# Minibinder design against a Burkholderiales DUF1203 domain-containing protein

Target sequence: MDFRILGLDPAPFRPMFTMTDERLRELGALRVRIDSPRSAPDRITLDDAAPGETVLLLNHVHLEVESPYRGTHAIYVRENGGERFDRVNEVPSALRGRMLSVRAFDAAGMMVDADLVEGDRIEALIERLFAPPSVTYLQVHFARRGCYAARVERAAESSMTRS

Starting binder: GLSPADRARLRRLLEEFIPAVAKISPKKARAVARLLRELDENPDIDKEDLGGFYMFIHNLQPPMSNREDFRRYLREKRELLAFMERLFRQ

This is the structural model for those sequences.
Amino acid sequence: MDFRILGLDPAPFRPMFTMTDERLRELGALRVRIDSPRSAPDRITLDDAAPGETVLLLNHVHLEVESPYRGTHAIYVRENGGERFDRVNEVPSALRGRMLSVRAFDAAGMMVDADLVEGDRIEALIERLFAPPSVTYLQVHFARRGCYAARVERAAESSMTRS
Amino acid sequence: GLSPADRARLRRLLEEFIPAVAKISPKKARAVARLLRELDENPDIDKEDLGGFYMFIHNLQPPMSNREDFRRYLREKRELLAFMERLFRQ
């Protein structure tokens, strides 16, 4: 099956990058300078910030549903990392080389399945978790600290390509 | 700044959101009402101020409520946030 992995829309974060550190702290956010490779996976591009970059660390509501699984997690976002990741059948670099918790949700926001996988092997798990038709999307978390990483959807077929 | 049309649209969306929040959390509805007052009192409101509004609204976590009230809350919240996201893209 075809799958689509999505980073976050950068638009909500654009006004935050120019704020003072004091203003950011009032919103519960922090500006952080990155000093190690592979230490700050950006949730917009789904790639890691480079050493020397400054990113925002902030609390993000990644699952706003009526069910007991509603949740928030800390995320990193970078200002100039490039385009939002939004690709079919591609696994972004931030997920590779990391242990992932992949969680399957139905339309009501109930978690109906979950498993752990190394990011380099995520494709087979995505296919398995989407096998039940009741699963409408997946969420990926980095397993070590538990933080939200990415959304996974079944790729929609274009009507123009099917005609 | 905001164009007069965008300011009016944002104001209406906040006015519609407040009662939806109030059904599940009067305390959080009062906090959203303060944002509406800030909008009305600041003719020079800018994108950084709106970024603050966005983050506050996005991070609201009202207590669990009945299904109808929560669905109304989410619908109004989504409409408000989607409009603000369009403003940030401009």
């Amino acid at each position: 099956m075809d799958f689509r992995i999505l980073g976050l829309d950068p638009a909500p974060f654009r006004p935050m990058f120019t704020m003072t550190d004091e203003r950011l702290r009032e919103l519960g956010a922090l500006r952080v300078r990155i000093d190690s490779p592979r230490s700050a996976p950006d949730r917009i591009t789904l790639d890691d910030a480079a050493p020397g970059e400054t990113v925002l660390l902030l609390n993000h509501v990644h699952l706003e549903v009526e069910s007991p699984y509603r949740g928030t997690h800390a995320i990193y976002v970078r200002e100039n990392g490039g385009e939002r990741f939004d690709r079919v059948n591609e696994v972004p670099s931030a997920l590779r080389g990391r242990m992932l918790s992949v969680r399957a949700f139905d339309a009501a926001g109930m978690m109906v399945d979950a498993d752990l996988v190394e990011g380099d092997r995520i494709e087979a798990l995505i296919e398995r978790l989407f096998a039940p038709p009741s699963v409408t999307y997946l969420q990926v978390h980095f397993a070590r600290r538990g933080c939200y990483a990415a959304r996974v959807e079944r790729a929609a077929e274009s009507s123009m390509t099917r005609s | 700044g905001l164009s007069p049309a965008d300011r009016a649209r944002l104001r209406r969306l906040l006015e519609e959101f407040i009662p939806a929040v109030a059904k599940i959390s009067p305390k959080k509805a009062r906090a959203v009402a303060r944002l509406l007052r800030e909008l009305d009192e600041n003719p020079d409101i800018d994108k950084e101020d709106l970024g603050g509004f966005y983050m506050f609204i996005h991070n609201l976590q009202p207590p669990m409520s009945n299904r109808e009230d929560f669905r109304r809350y989410l619908r109004e919240k989504r409409e408000l946030l989607a409009f603000m996201e369009r403003l940030f893209r401009q």

All structures and outcomes here are computed predictions, and none has been tested by experiment.

## Binder helices 3 and 4 and the loop between them

The K47W+G51I+H58L variant's predicted grip on the target is far looser than that of its parent, the starting design. In the parent, H58 hydrogen-bonds to target H60 and packs against target V61, while K47 and G51 only graze the target around P15. Leucine cannot make that hydrogen bond, and two bulkier side chains may crowd helix 3. The variant has no reliable pose, so these causes cannot be separated.

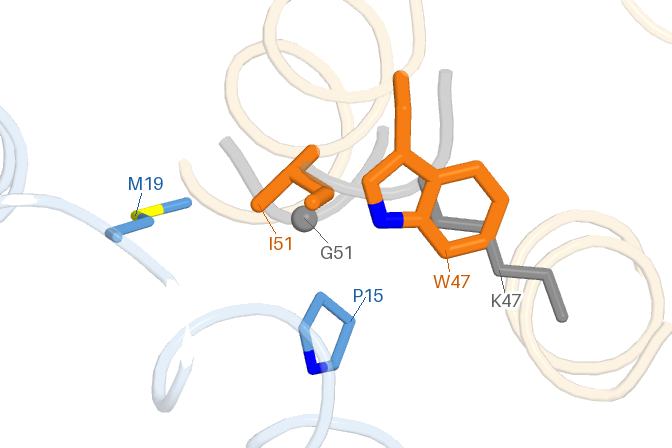
G51I and K47W near target P15 and M19, with old side chains in gray, new ones in orange and target residues in blue. Only one of the repeated predictions is pictured each time, with dashes for its possible hydrogen bonds; some don't hold up in repeat predictions, and the text doesn't count them.

For Y54D+R67Y+R89L, predicted affinity declines steeply from the parent's, and no dependable pose emerges. The parent's Y54 rests on target P12, R89 forms a salt bridge with target D9, and R67 brushes target E66 and A108. Losing both a ring contact and a charge pair could explain the decline, though no single substitution can be blamed.

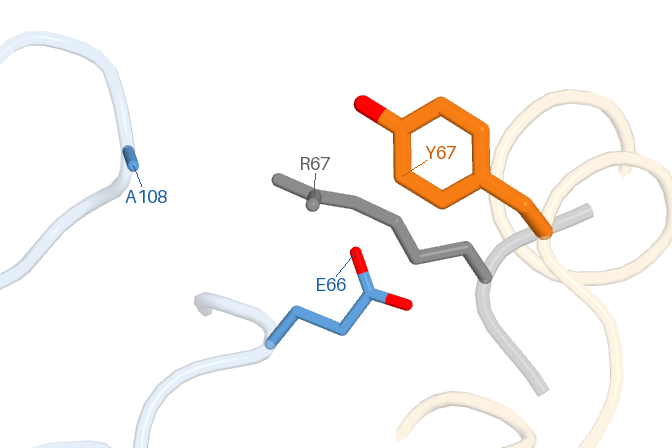
R67Y near target E66 and A108, with the variant laid onto the parent's pose.

F70Y, placed in the parent, leaves predicted binding about where it was. The phenylalanine lies against target V65 and E66. Tyrosine keeps the E66 contact and trades V65 for a hydrogen bond to target R70. Binder R71 also gains a salt bridge to target E66, and binder R78 a hydrogen bond to the backbone of target E64. These additions bring no clear benefit, and the parent is kept.

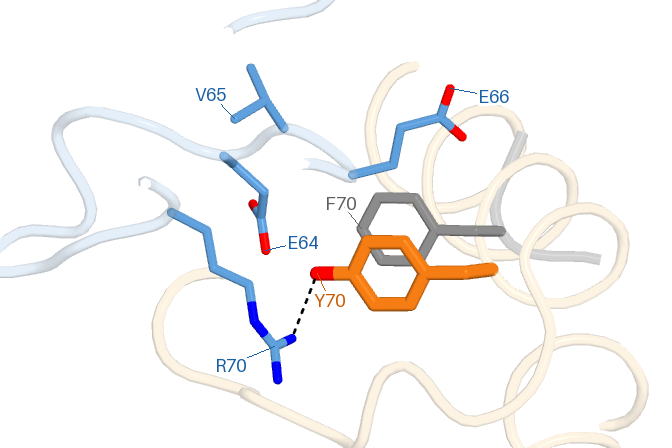
F70Y beside target E64, V65, E66 and R70.

Predicted affinity after L60A+R67Y+E85D is greatly reduced. Binder L60 and R67 have only glancing contacts in the parent, whereas E85 packs on target P12, close to the like charge of target D9. Aspartate keeps that charge on a shorter side chain. With no trustworthy pose for the variant, the contacts do not explain so large a drop.

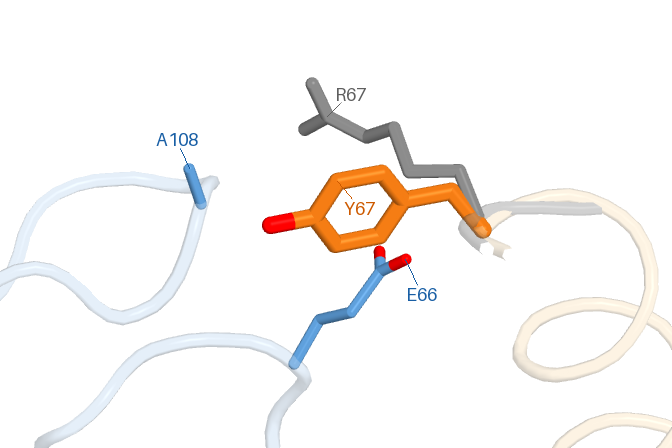
R67Y beside target E66 and A108, with the variant superposed on the parent's pose.

The F70I variant is predicted to associate with the target less readily than the parent. Isoleucine gives up the ring's packing on target V65 and E66 and only skims E66 and R70. In the adjoining binder loop, P62 loses its backbone hydrogen bond to target R70, and M64 loses its packing on target E66 and R70. New contacts from binder R71 and L74 to target E66 do not compensate. Since tyrosine is tolerated, this position seems to suit an aromatic ring better than a branched aliphatic group.

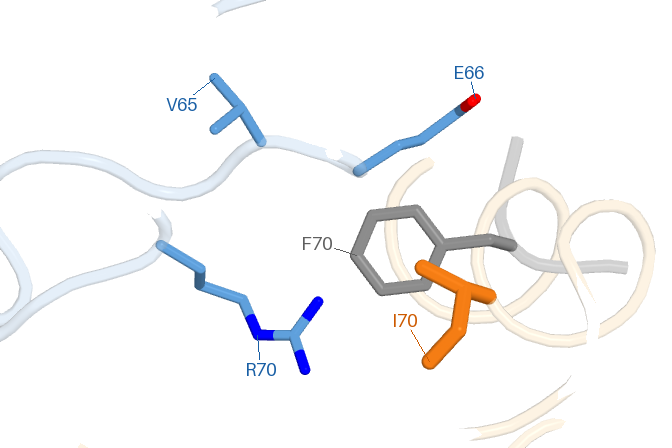
F70I with target V65, E66 and R70.

The modelled interface after L60I+N66M+E85Q is much less stable, and the binder finds no convincing pose. In the parent, L60 and N66 lie at the fringes of target E64 and E66, respectively. Glutamine at binder position 85 should relieve the repulsion from target D9, so the contacts offer no clear explanation. Both variants that alter binder L60 fare badly, but each carries other substitutions.

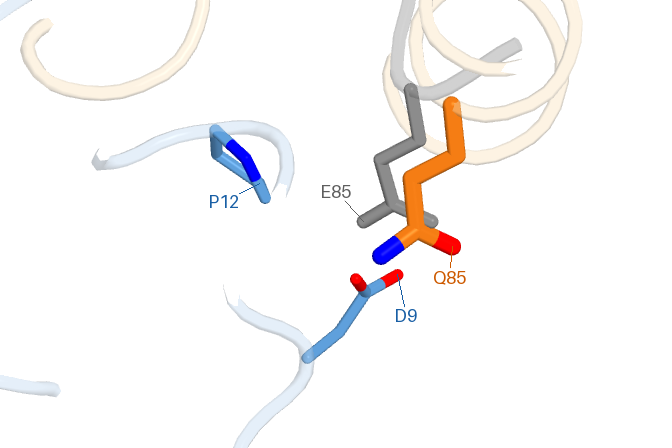
E85Q near target D9 and P12.

## The target's helical face and acidic loop

The G52A variant's predicted grip is tighter than the parent's. Glycine in binder helix 3 scarcely reaches target M19, R23 and L27, whereas the alanine methyl group packs against L27. It probably fills a small hydrophobic gap, and alanine also favors a helix more than glycine does. This variant becomes the parent.

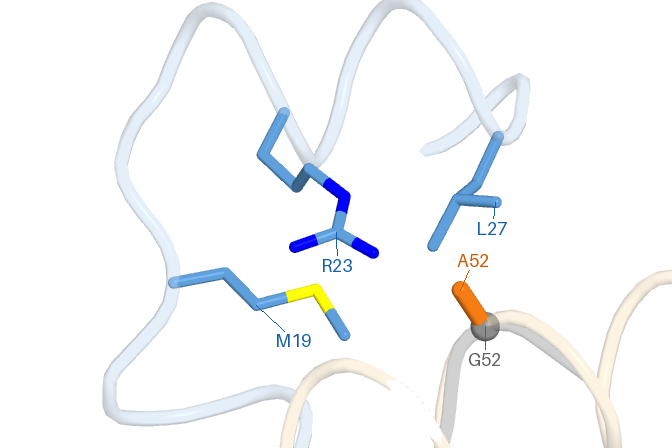
G52A among target M19, R23 and L27.

With E48V+R67P+F88L, computed affinity declines from the new parent's. V48 still packs on target M19 but cannot keep the glutamate's hydrogen bond to target T18. Binder F88 covers target A11, P12 and P15 and makes a backbone hydrogen bond to target R14, while the smaller leucine only grazes the first three. Position 67 touches target E66 lightly either way. Binder Q61 gains contacts with target N59 and T72, but the losses on the helical face plausibly outweigh them.

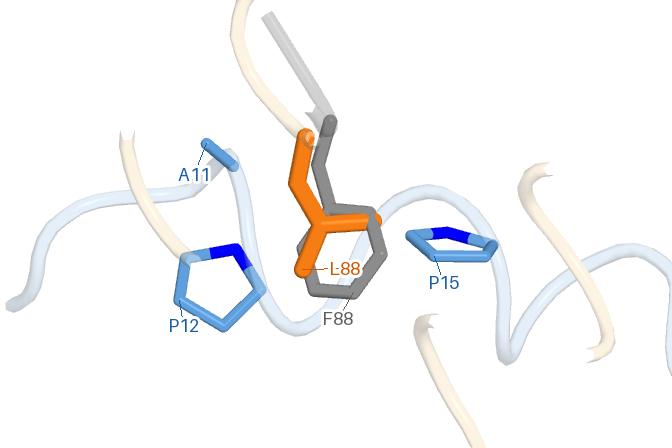
F88L facing target A11, P12 and P15.

F70Y+E85R+R86E, introduced into the parent, shifts predicted binding favorably. Y70 again hydrogen-bonds to target R70. R85 keeps the packing on target P12 and replaces the repulsion from target D9 with a salt bridge, while position 86 has no lasting target contact before or after. F70Y alone made little difference earlier, so the charge reversal at 85 is a likely contributor, although it is never tested alone. All three substitutions are carried forward.

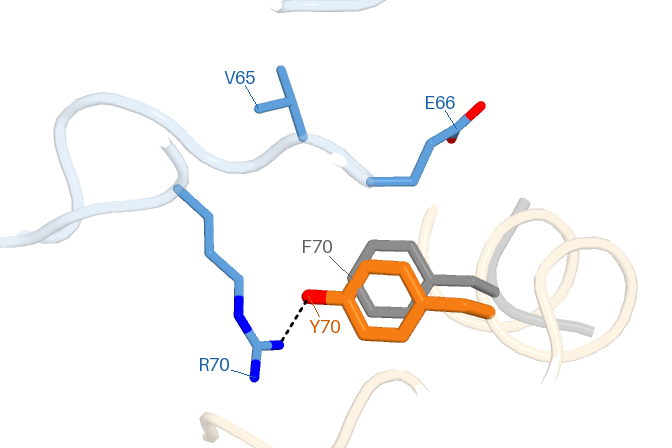
F70Y next to target V65, E66 and R70.

## The target's strands and the flanking charges

Predicted affinity after K47R+Q61K+R78Y is essentially unchanged. Binder residue 47 only brushes target P15 as either lysine or arginine. K61 exchanges the glutamine's faint contacts with target N59 and T72 for an equally faint one with target R70. Y78 loses the arginine's hydrogen bond to the backbone of target E64, which suggests that this bond is dispensable. The parent stays.

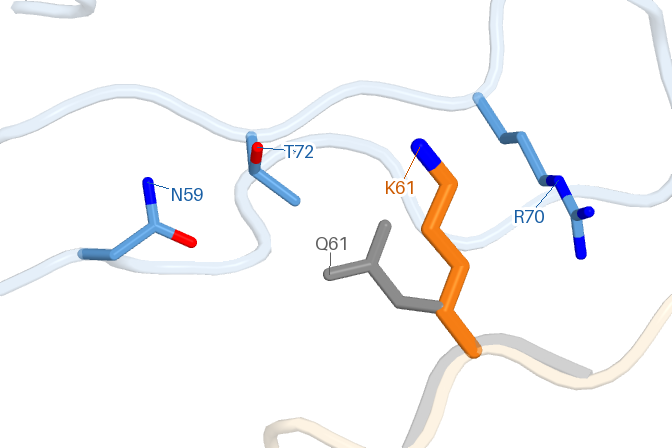
Q61K near target N59, R70 and T72.

The Q61M variant is expected to associate about as readily as the parent. Where glutamine hardly meets target N59 and T72, the flexible, nonpolar methionine settles against V61, R70 and T72 on the target's strands. The extra packing gives no clear gain by itself, and the variant is not adopted.

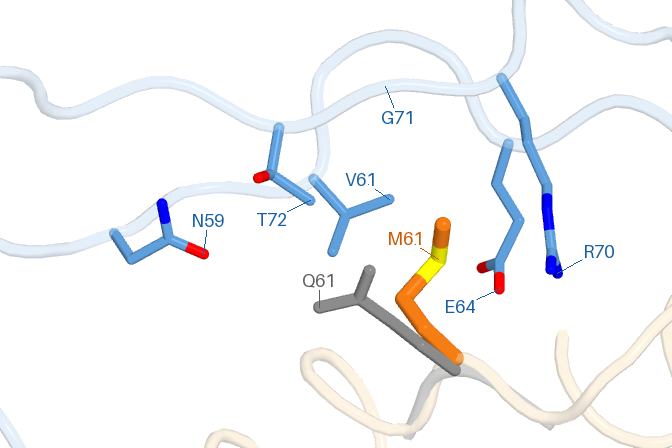
Q61M with target N59, V61, E64, R70 and T72.

The modelled interface after D49Q+N59H+R71K is about as stable as before. Binder H59, replacing a barely engaged asparagine, packs on target N59 and hydrogen-bonds to its backbone, and binder M55 gains packing on target P12 and F13. Against this, target R23 loses its salt bridges to binder residues 48 and 49, and K71 does not keep the arginine's salt bridge to target E66. Gains and losses may cancel, and the parent is retained.

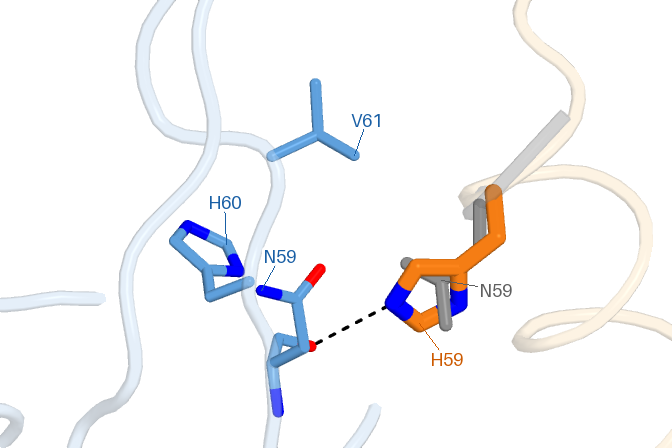
N59H beside target N59, H60 and V61.

The E48R+D49S+R71Y variant's predicted grip is far looser than the parent's. Binder E48 normally hydrogen-bonds to target T18, packs on T18 and M19, and joins binder D49 in pairing with target R23. R48 merely grazes target P15, S49 makes no steady contact, and Y71 gives up target E66. The preceding variant loses the same salt bridges at little net cost. The likelier problems are therefore the lost T18 and M19 contacts and a positive charge introduced near target R23.

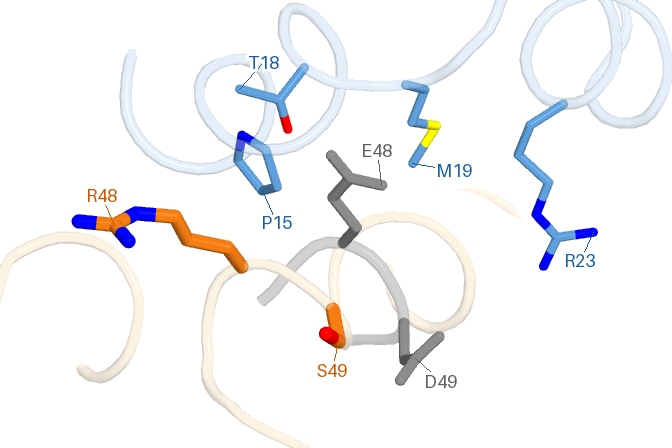
E48R and D49S near target P15, T18, M19 and R23.

For R67P, computed affinity shows no real departure from the parent's. In this parent R67 forms a salt bridge with target E66, which proline reduces to a light touch. That bridge appears expendable, and the result hints that the decline with E48V+R67P+F88L came from the other substitutions. The parent keeps its arginine.

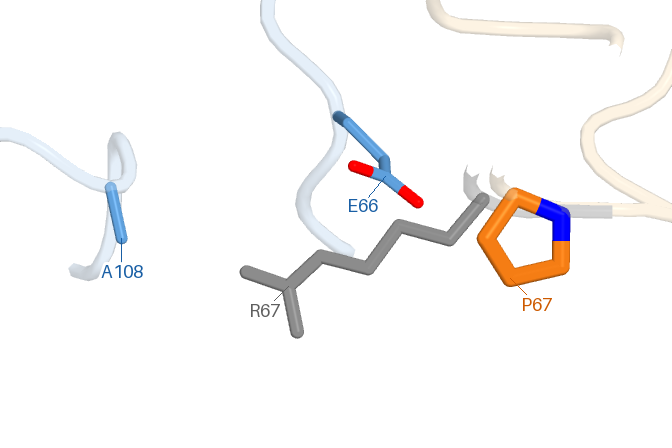
R67P near target E66 and A108.

F56K+Q61M+F88L, placed in the parent, moves predicted binding in a favorable direction. F56 has no steady target contact, but K56 packs on target L27, presumably through its aliphatic stem. M61 lies against target V61, E64, R70 and T72. Binder Y73 gains a hydrogen bond to target E64, and binder L74 gains packing on target E66. L88 again loosens the contact with target A11, P12 and P15, so that loss is evidently tolerable here. Q61M alone was neutral, which points to F56K or to the combination without proving either. All three are kept.

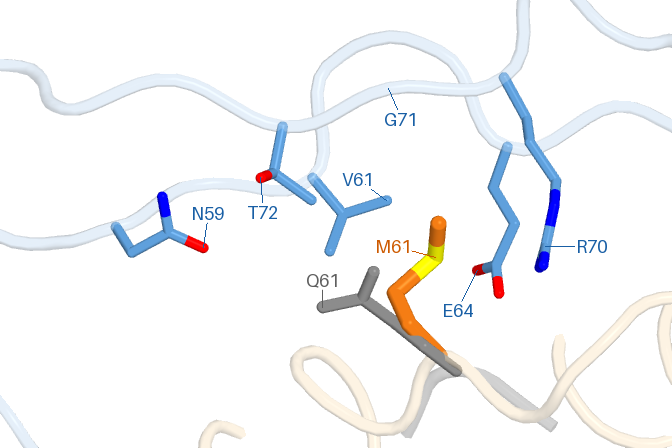
Q61M against target N59, V61, E64, R70 and T72.

## The complete interface

The best design is this last variant, G52A+F56K+Q61M+F70Y+E85R+R86E+F88L relative to the start. It is predicted to bind far better than the starting design, and its interface is modelled with confidence.

Final binder: GLSPADRARLRRLLEEFIPAVAKISPKKARAVARLLRELDENPDIDKEDLGAFYMKIHNLMPPMSNREDYRRYLREKRELLAFMRELLRQ

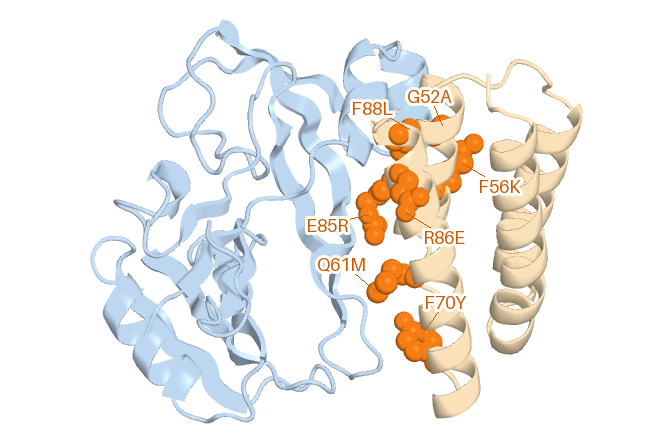
The whole final complex, with the target in pale blue, the binder in pale orange and side chains that differ from the start as orange spheres.

## What the target wants from a binder

On the target's helical face, the predictions favor nonpolar packing with acidic residues alongside. Binder Y54 and M55 cover target P12, F13 and M16, while A52 and K56 meet target L27. The alanine is the only gain traced to a single substitution. Binder E48 reaches target T18, M19 and R23, supported by D49, and both variants that replace E48 fare worse.

Near target D9, the predictions lean toward basic side chains at binder positions 85 and 89. In the final model R89 holds the salt bridge and R85 packs on target P12. Position 88 can accept leucine in place of phenylalanine.

Along the target's strands, binder H58 and M61 supply packing, with hydrogen bonds from H58 and the P62 backbone. At the target's E64–E66 loop, the predictions favor an aromatic ring at binder position 70, surrounded by M64, L74, the hydrogen-bonding Y73 and basic residues such as R71 and K77. The contacts of binder R67 and R78 appear optional.

The predictions argue against isoleucine at binder position 70 and, less directly, against valine or arginine at 48. Variants that replace binder Y54, H58, L60 or R89, or introduce R67Y, lose their pose. Those substitutions only occur in combination, so they call for caution without establishing firm rules.